# Designing a minibinder for a pentapeptide repeat-containing protein from Bacillota

Target sequence: MKLIEPKLSYIEKTTFDECLKEMKFQDIHIDENYEREMNLDHLTFDGCLFENIDFNTIQLNHIDLIDVTFDKCDLSNQNFDHQYLNRVQFKNCKLTGTTFIETNLKDVLFENCQGRYSNYASSSLQNVYFKHTDLQEASFYDTHCKKIELKDTSLIRCELTSLHHKGLDVSSCQIQGALFDLQSLKNLVINDFQAVDLIGILGVKVK

Starting binder sequence: MDEELREKLNKFLRLRAKTEIFRSGLPVTARPPRLVVAALRVDGDRATAVIESEDGEERYELEVDITNPRFPKVTSVRRL

In silico complex, binder last:
Amino acid sequence: MKLIEPKLSYIEKTTFDECLKEMKFQDIHIDENYEREMNLDHLTFDGCLFENIDFNTIQLNHIDLIDVTFDKCDLSNQNFDHQYLNRVQFKNCKLTGTTFIETNLKDVLFENCQGRYSNYASSSLQNVYFKHTDLQEASFYDTHCKKIELKDTSLIRCELTSLHHKGLDVSSCQIQGALFDLQSLKNLVINDFQAVDLIGILGVKVK
Amino acid sequence: MDEELREKLNKFLRLRAKTEIFRSGLPVTARPPRLVVAALRVDGDRATAVIESEDGEERYELEVDITNPRFPKVTSVRRL
């Protein structure tokens, strides 16, 4: 899958303290933690590289992401619900319990992420790639996918009912215990071994 | 109005309850059967919901702040 990458050609190294002076996060590179409690609300991160940042003390509220890379960041339990994400990369990130409920994601990469219990319910995914990512216990309930790719990604115990897709390929994924319905099974691309995991939806028992 | 709000809260809880239970530190083990909104009470700017697994073996009570009904916020979770 070809994704449009974040446009980061003009970023300059700075700190959270500097960005807070004008409440503006644009064309910046931050690699030093902010050690105090902070709420950021109704902002756009535009042209940002966050590297090795722990967001545990930073609550993100109503933040749109345009041209953003998070690398080695802990974004656990953050809310990106109802937001717009365009040309975003999450690389080597902790996204445990992070939500993207009813979020529009376009040209987004999740690579080598810890996304257990993350929530994409009712989101819209256009050109989204999950690569080497742990999505165990995550939800894609009622998610609408135009172009999505999964590579070597765990979907163990994932919620995938009411998922709208056109030929989603899960053949490289672990799908044990994932929940599908007839809608999400239609045109699903699987490997031979996965058929056993899926046939139980029809009440078929395998000895 | 009250009916519209109830439907919005029901949808909000359906999409978010498992996340809120997980974030509260409580174990959430209901895979099949799924979690459902078993009861919903709205009182002013607050709502109380009972969330349970479809088999009734796991039950939770969630308090929701609806001061701004456009952005409901779960304020507490406890196991019943």
């Amino acid at each position: 899958m070809k994704l449009i990458e974040p446009k980061l050609s003009y970023i300059e190294k700075t700190t959270f303290d500097e960005c807070l002076k004008e409440m503006k996060f644009q064309d910046i590179h931050i690699d030093e933690n902010y050690e105090r409690e902070m709420n950021l609300d109704h902002l756009t991160f535009d042209g940002c590289l966050f590297e090795n940042i722990d967001f545990n003390t930073i609550q993100l509220n109503h933040i749109d992401l345009i041209d953003v890379t998070f690398d080695k960041c802990d974004l656990s339990n953050q809310n990106f619900d109802h937001q717009y994400l365009n040309r975003v990369q999450f690389k080597n990130c902790k996204l445990t319990g992070t939500t993207f409920i009813e979020t529009n994601l376009k040209d987004v990469l999740f690579e080598n992420c810890q996304g257990r219990y993350s929530n994409y319910a009712s989101s819209s995914l256009q050109n989204v790639y999950f690569k080497h990512t742990d999505l165990q216990e995550a939800s894609f309930y009622d998610t609408h996918c135009k172009k999505i790719e999964l590579k070597d990604t765990s979907l163990i115990r994932c919620e995938l009912t009411s998922l709208h897709h056109k030929g989603l390929d899960v053949s490289s994924c672990q799908i044990q215990g994932a929940l599908f319905d007839l809608q999400s099974l239609k045109n699903l691309v699987i490997n031979d071994f996965q058929a056993v995991d899926l046939i139980g939806i029809l009440g078929v028992k395998v000895k | 109005m009250d009916e519209e709000l109830r439907e919005k809260l029901n949808k909000f809880l359906r999409l978010r309850a498992k996340t809120e239970i997980f974030r509260s530190g409580l174990p959430v083990t209901a895979r099949p059967p799924r979690l459902v909104v078993a009861a919903l009470r709205v009182d002013g700017d607050r709502a109380t919901a009972v969330i349970e697994s479809e088999d009734g073996e796991e039950r939770y009570e969630l308090e929701v702040d609806i001061t701004n009904p456009r952005f409901p916020k779960v304020t507490s979770v406890r196991r019943l």

All structures and outcomes here are computed predictions, with no binding measured.

## Trial 1: L to F at position 15, K to R at position 18

Problem: If these substitutions in the binder's first helix were the only difference from the starting design, would predicted binding remain the same?

Solution: No, it would fall sharply. Originally, binder L15 nestles against target I101, E102, A121 and Y141, while binder K18 rests on target Y117 and forms a salt bridge with E137. The variant has no reliable pose. Phenylalanine may crowd leucine's site, but neither substitution is tested alone.

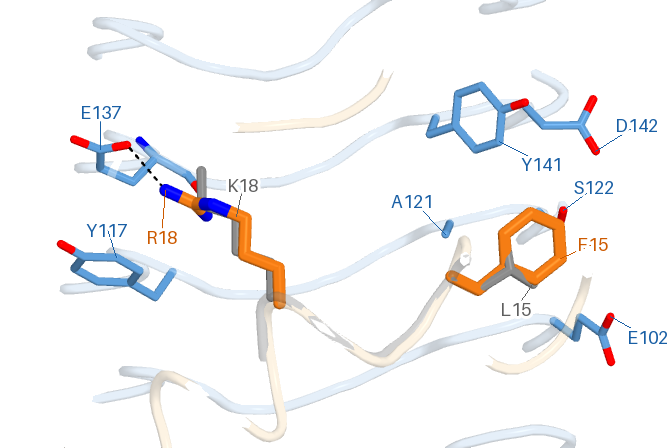
L to F at position 15 and K to R at position 18 near target E102, Y117, E137 and Y141, with old side chains gray, new ones orange and target residues blue. Only one of the repeated predictions is pictured each time, with dashes for its possible hydrogen bonds; the description keeps to bonds found in a majority of the models.

## Trial 2: T to R at position 19, R to Q at position 23

Problem: Say we engineer these substitutions into the first helix. Is the prediction gain, loss, or no real change in binding?

Solution: A large predicted loss. Binder T19 touches target T99 and hydrogen-bonds to N119; binder R23 hydrogen-bonds to target N79 and the backbone of N77, Q78 and G97. The variant cannot be placed confidently. Arginine may be too long for threonine's site, and glutamine too short to replace R23.

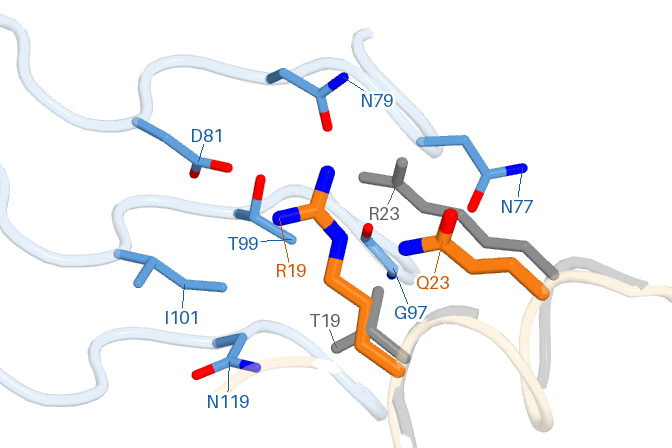
T to R at position 19 and R to Q at position 23, overlaid on the earlier pose near target N77, G97, T99 and N119.

## Trial 3: R to Q at position 14, P to R at position 32

Problem: Will these substitutions, in helix and loop respectively, let the modelled binder engage the target more strongly?

Solution: No, less strongly in the prediction. Binder R14 only grazes target Y141, whereas Q14 packs against it and adds a hydrogen bond. Either residue at binder position 32 merely brushes target L179. The contacts do not explain the decline.

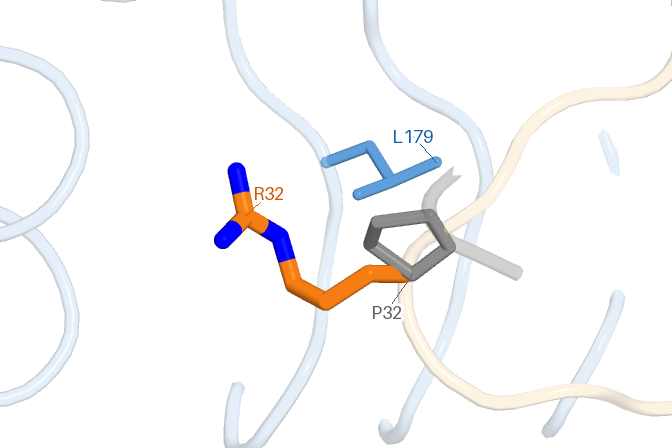
P to R at position 32 beside target L179.

## Trial 4: A to P at position 30, R to W at position 31

Problem: Predict the direction in which these loop substitutions shift affinity for the target.

Solution: Upward; predicted affinity rises. Binder R31 sits near target R157, another positive charge, while W31 lies against target Y117 and E137. Binder position 30 has no stable contact either way. Elsewhere, binder K18 loses its Y117 contact and E137 salt bridge, and binder R34 reaches target E159. Relieving repulsion may help, as may proline stiffening the loop. Both substitutions carry forward into the best design so far.

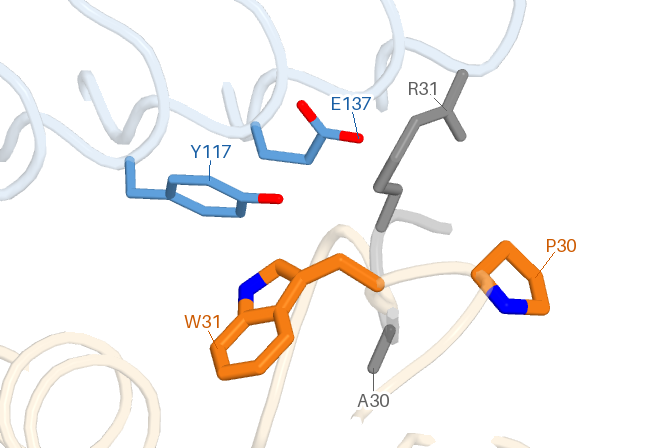
A to P at position 30 and R to W at position 31 near target Y117 and E137, with the old binder overlaid on the new pose.

## Trial 5: F to Y at position 12, R to Y at position 16

Problem: If these helix substitutions were the only difference from the best design so far, would predicted binding remain the same?

Solution: Yes, about the same. Binder R16 hydrogen-bonds to target N79, forms a salt bridge with D81 and leans on I101. Y16 keeps the I101 contact and hydrogen-bonds to target H82 instead, which may compensate. Neither residue at binder position 12 steadily touches the target. The pair is not kept.

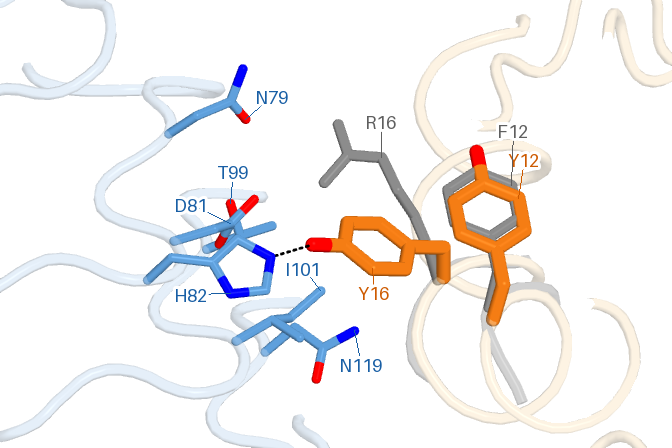
F to Y at position 12 and R to Y at position 16, with target N79, D81, H82 and I101.

## Trial 6: R to V at position 16, R to Y at position 23

Problem: Say we put these substitutions into the helix. Should we expect gain, loss, or no real change in binding?

Solution: A heavy predicted loss, with no dependable pose. Valine cannot reproduce binder R16's polar bonds to target N79 and D81, and tyrosine probably cannot match binder R23's bonds to the backbone of target N77 and G97. Either could be responsible.

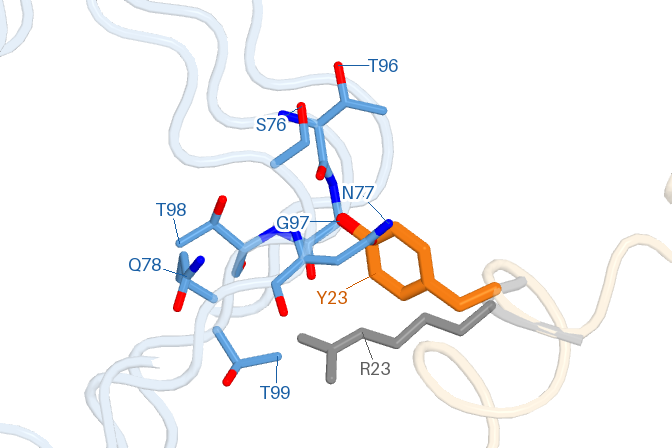
R to Y at position 23, overlaid on the earlier pose near target N77, Q78 and G97.

## Trial 7: R to E at position 14, R to M at position 16

Problem: Will these helix substitutions let the modelled binder grip the target more strongly?

Solution: No, predicted binding is far weaker. In the best design so far, binder R14 rests on target Y141 and pairs with E159, while binder R16 pairs with target D81. The variant's placement is uncertain, but glutamate would plausibly repel E159, and methionine cannot form a salt bridge.

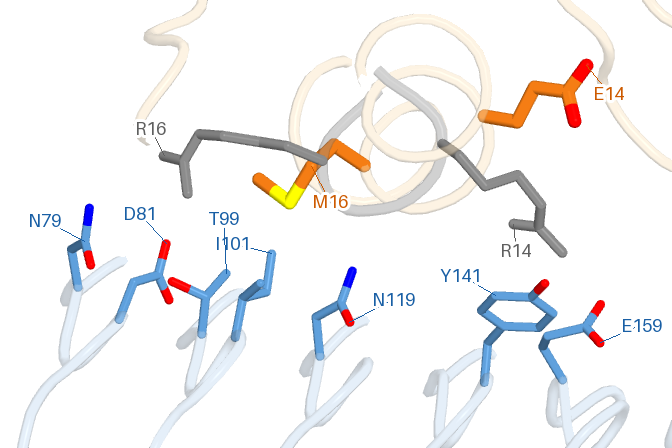
R to E at position 14 and R to M at position 16 near target D81, I101, Y141 and E159.

## Trial 8: R to E at position 16, F to H at position 22

Problem: Predict which way these helix substitutions shift affinity.

Solution: Downward; predicted affinity drops steeply, and no convincing pose emerges. Binder R16's partner, target D81, would probably repel glutamate. Binder F22 covers target T96, G97 and Y117, a patch that the smaller, more polar histidine may fill poorly.

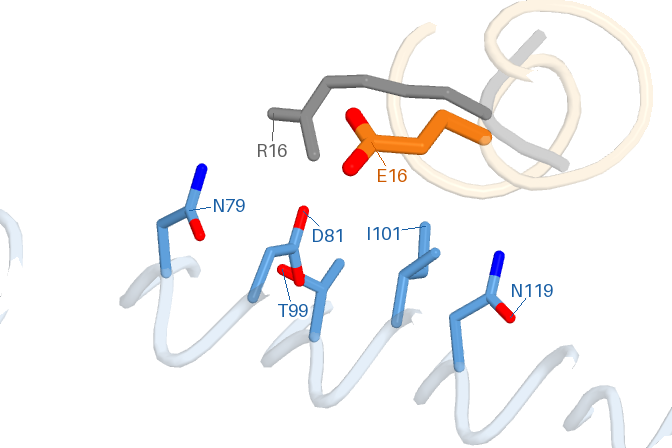
R to E at position 16 near target N79, D81 and I101.

## Trial 9: K to E at position 11, L to F at position 15

Problem: If only these helix substitutions separated a variant from the best design so far, would predicted binding remain the same?

Solution: No, it would decrease greatly, leaving no trustworthy pose. Binder K11 forms a salt bridge with target E102, which glutamate would likely repel. Phenylalanine again replaces the closely surrounded binder L15. Crowding would fit both this trial and trial 1, though each includes another substitution.

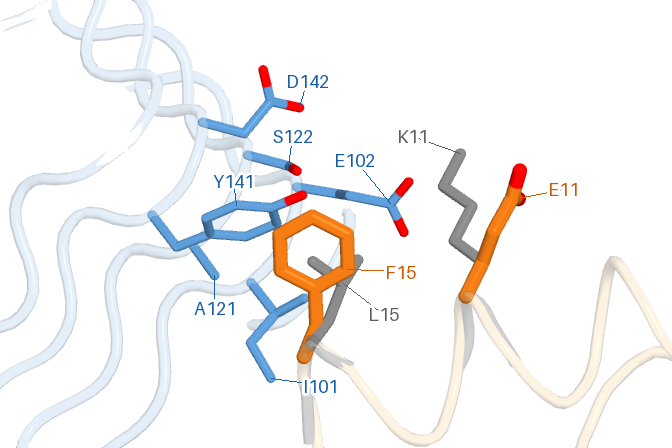
K to E at position 11 and L to F at position 15, overlaid on the earlier pose near target I101, E102, A121 and Y141.

## Trial 10: K to R at position 18, R to F at position 23

Problem: Say we build these substitutions into the helix. Gain, loss, or no real change in predicted binding?

Solution: A large predicted loss. Binder R18 hydrogen-bonds to the backbone of target E137, a residue K18 only skims. Binder F23 lies against target N77 and G97, but its ring cannot make R23's hydrogen bonds, which probably matter more. Binder R16 also shifts its hydrogen bond from target N79 to T99.

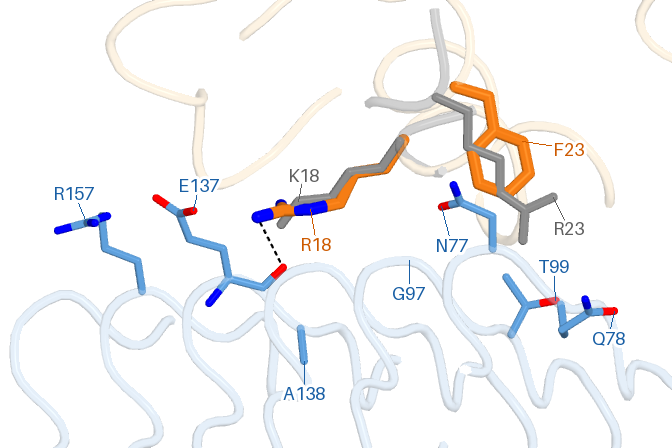
K to R at position 18 and R to F at position 23 near target N77, G97 and E137.

## Trial 11: L to T at position 15, F to I at position 22

Problem: Will these helix substitutions strengthen the binder's modelled hold on the target?

Solution: No, the predicted hold is much weaker. Binder T15 keeps the backbone hydrogen bond to target N119 and touches A121 and Y141, but loses I101, E102 and S122. Binder I22 retains target Y117 but loses T96 and G97. Binder R16 and R23 also let go of target N79. The smaller side chains seem to underfill their sites.

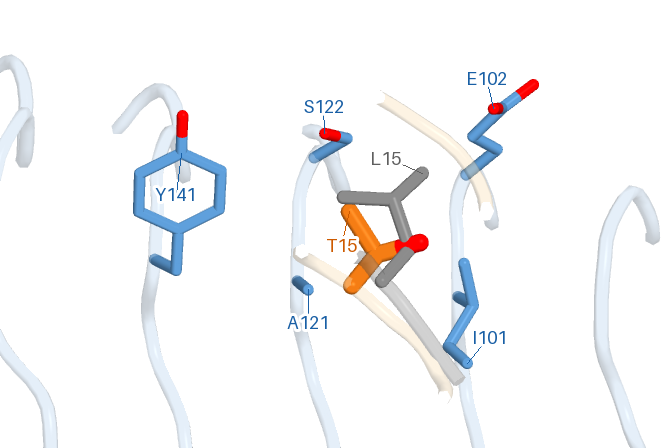
L to T at position 15 among target I101, E102, A121, S122 and Y141.

## Trial 12: K to R at position 18, R to S at position 23

Problem: Predict how these helix substitutions move affinity.

Solution: Downward; predicted affinity drops. Binder R18 again bonds to target E137's backbone, while binder S23 hardly reaches target N77 and loses R23's hydrogen bonds. The decline is milder than in trial 10, which differs only at position 23, so serine appears less disruptive there than phenylalanine.

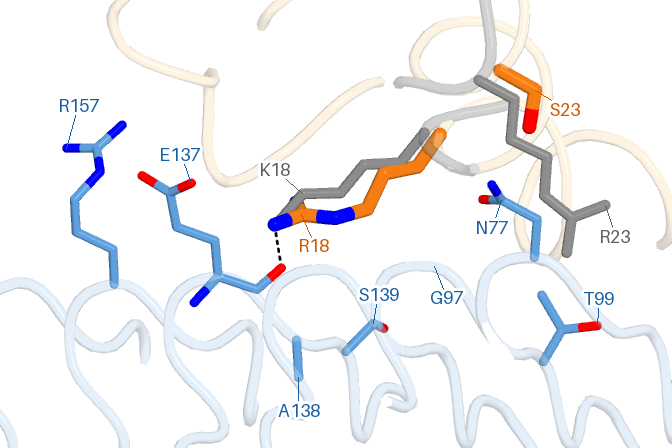
K to R at position 18 and R to S at position 23 near target N77, G97 and E137.

## Trial 13: W to L at position 31, F to R at position 71

Problem: If these loop substitutions were the only change to the best design so far, would predicted binding remain the same?

Solution: No, it would increase. Binder L31 gives up W31's contact with target E137 but stays against Y117 and adds a backbone hydrogen bond to it. Binder K18 regains target Y117, while binder P30 and P33 meet target E137 and E159, respectively. Leucine may let the loop settle closer. Binder position 71 makes no lasting contact either way, yet could contribute. Both substitutions carry forward.

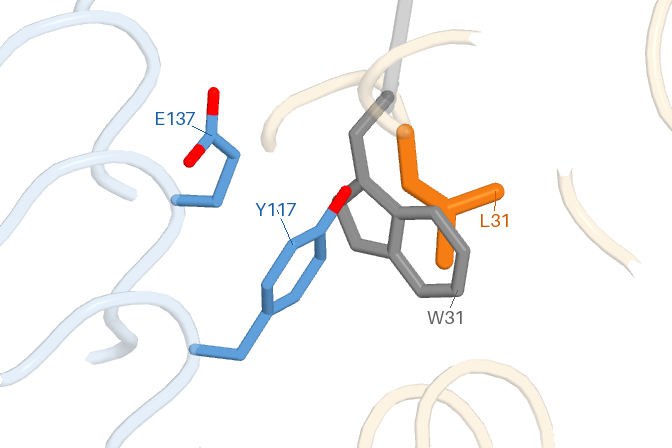
W to L at position 31 beside target Y117 and E137.

## Trial 14: F to H at position 22, P to F at position 33

Problem: Say we introduce these helix and loop substitutions. Does the prediction show gain, loss, or no real change in binding?

Solution: A severe predicted loss. Binder H22 keeps target Y117 but loses T96 and G97. Binder P33 fits against target R157, E159 and L179, whereas F33 only grazes E159. Binder K18 and P30 lose contacts too, suggesting that both helix and loop loosen.

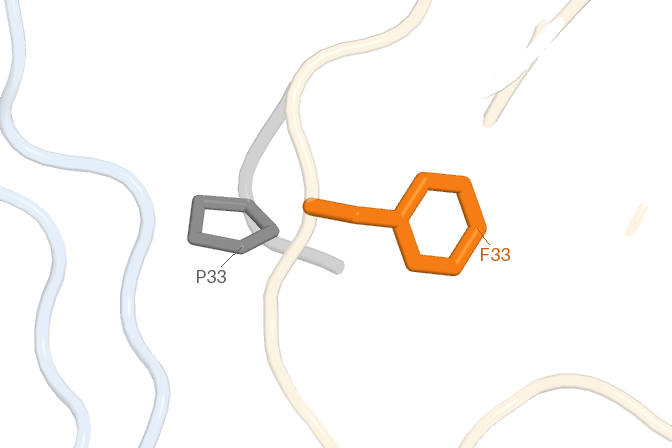
P to F at position 33, with the old binder overlaid on the new pose and no target residue near enough to draw.

## Trial 15: F to Y at position 22, P to E at position 30

Problem: Will these helix and loop substitutions let the modelled binder engage more strongly?

Solution: No, much less strongly in the prediction. Binder Y22 touches the same target residues as F22. Binder E30 keeps target R157 but loses E137, and target Y117 loses its contact with binder K18 and its hydrogen bond with binder L31. Glutamate may repel E137 or relax the loop, though tyrosine's added hydroxyl could also be costly.

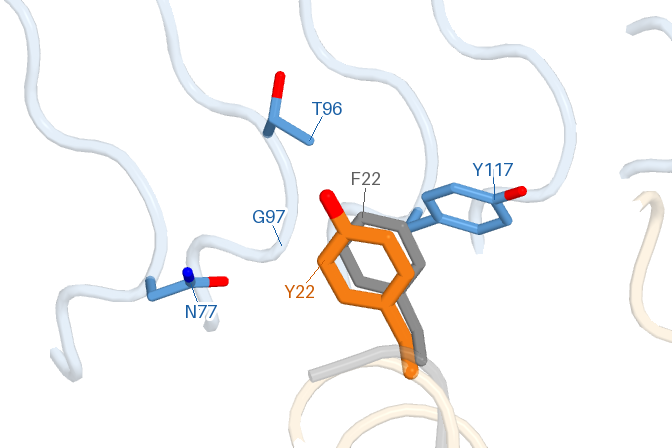
F to Y at position 22 near target T96, G97 and Y117.

## The final design

The best design overall comes from trial 13 and is predicted to bind far better than the start, with a confidently modelled interface. It carries A to P at position 30, R to L at position 31 and F to R at position 71.

Final sequence: MDEELREKLNKFLRLRAKTEIFRSGLPVTPLPPRLVVAALRVDGDRATAVIESEDGEERYELEVDITNPRRPKVTSVRRL

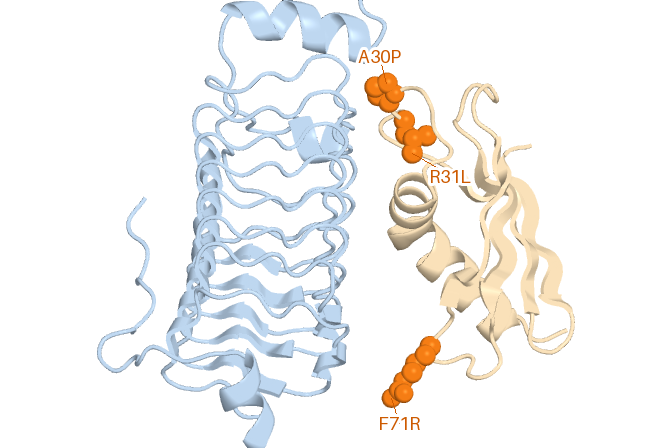
The final complex, with the target pale blue, the binder pale orange and side chains that differ from the start as orange spheres.

## What this target wants

Although every trial pairs substitutions, the predictions favor a consistent pattern. On the binder's helix, they favor leucine at 15 against target I101, A121 and Y141, threonine at 19 bonding to N119, phenylalanine at 22 over T96, G97 and Y117, and arginine at 23 reaching the backbone around N77 and G97. Positive side chains at binder positions 11, 14 and 16 complement target E102, E159 and D81, though tyrosine appears tolerable at 16. Binder K18 lies along target Y117 and E137.

In the binder's loop, the predictions favor prolines at 30 and 33 and an uncharged, hydrophobic residue at 31, with leucine in the best design. They argue against acids facing the target's acids, a positive charge at 31 near target R157, resizing the side chains at 15 and 22, and giving up R23's hydrogen bonds.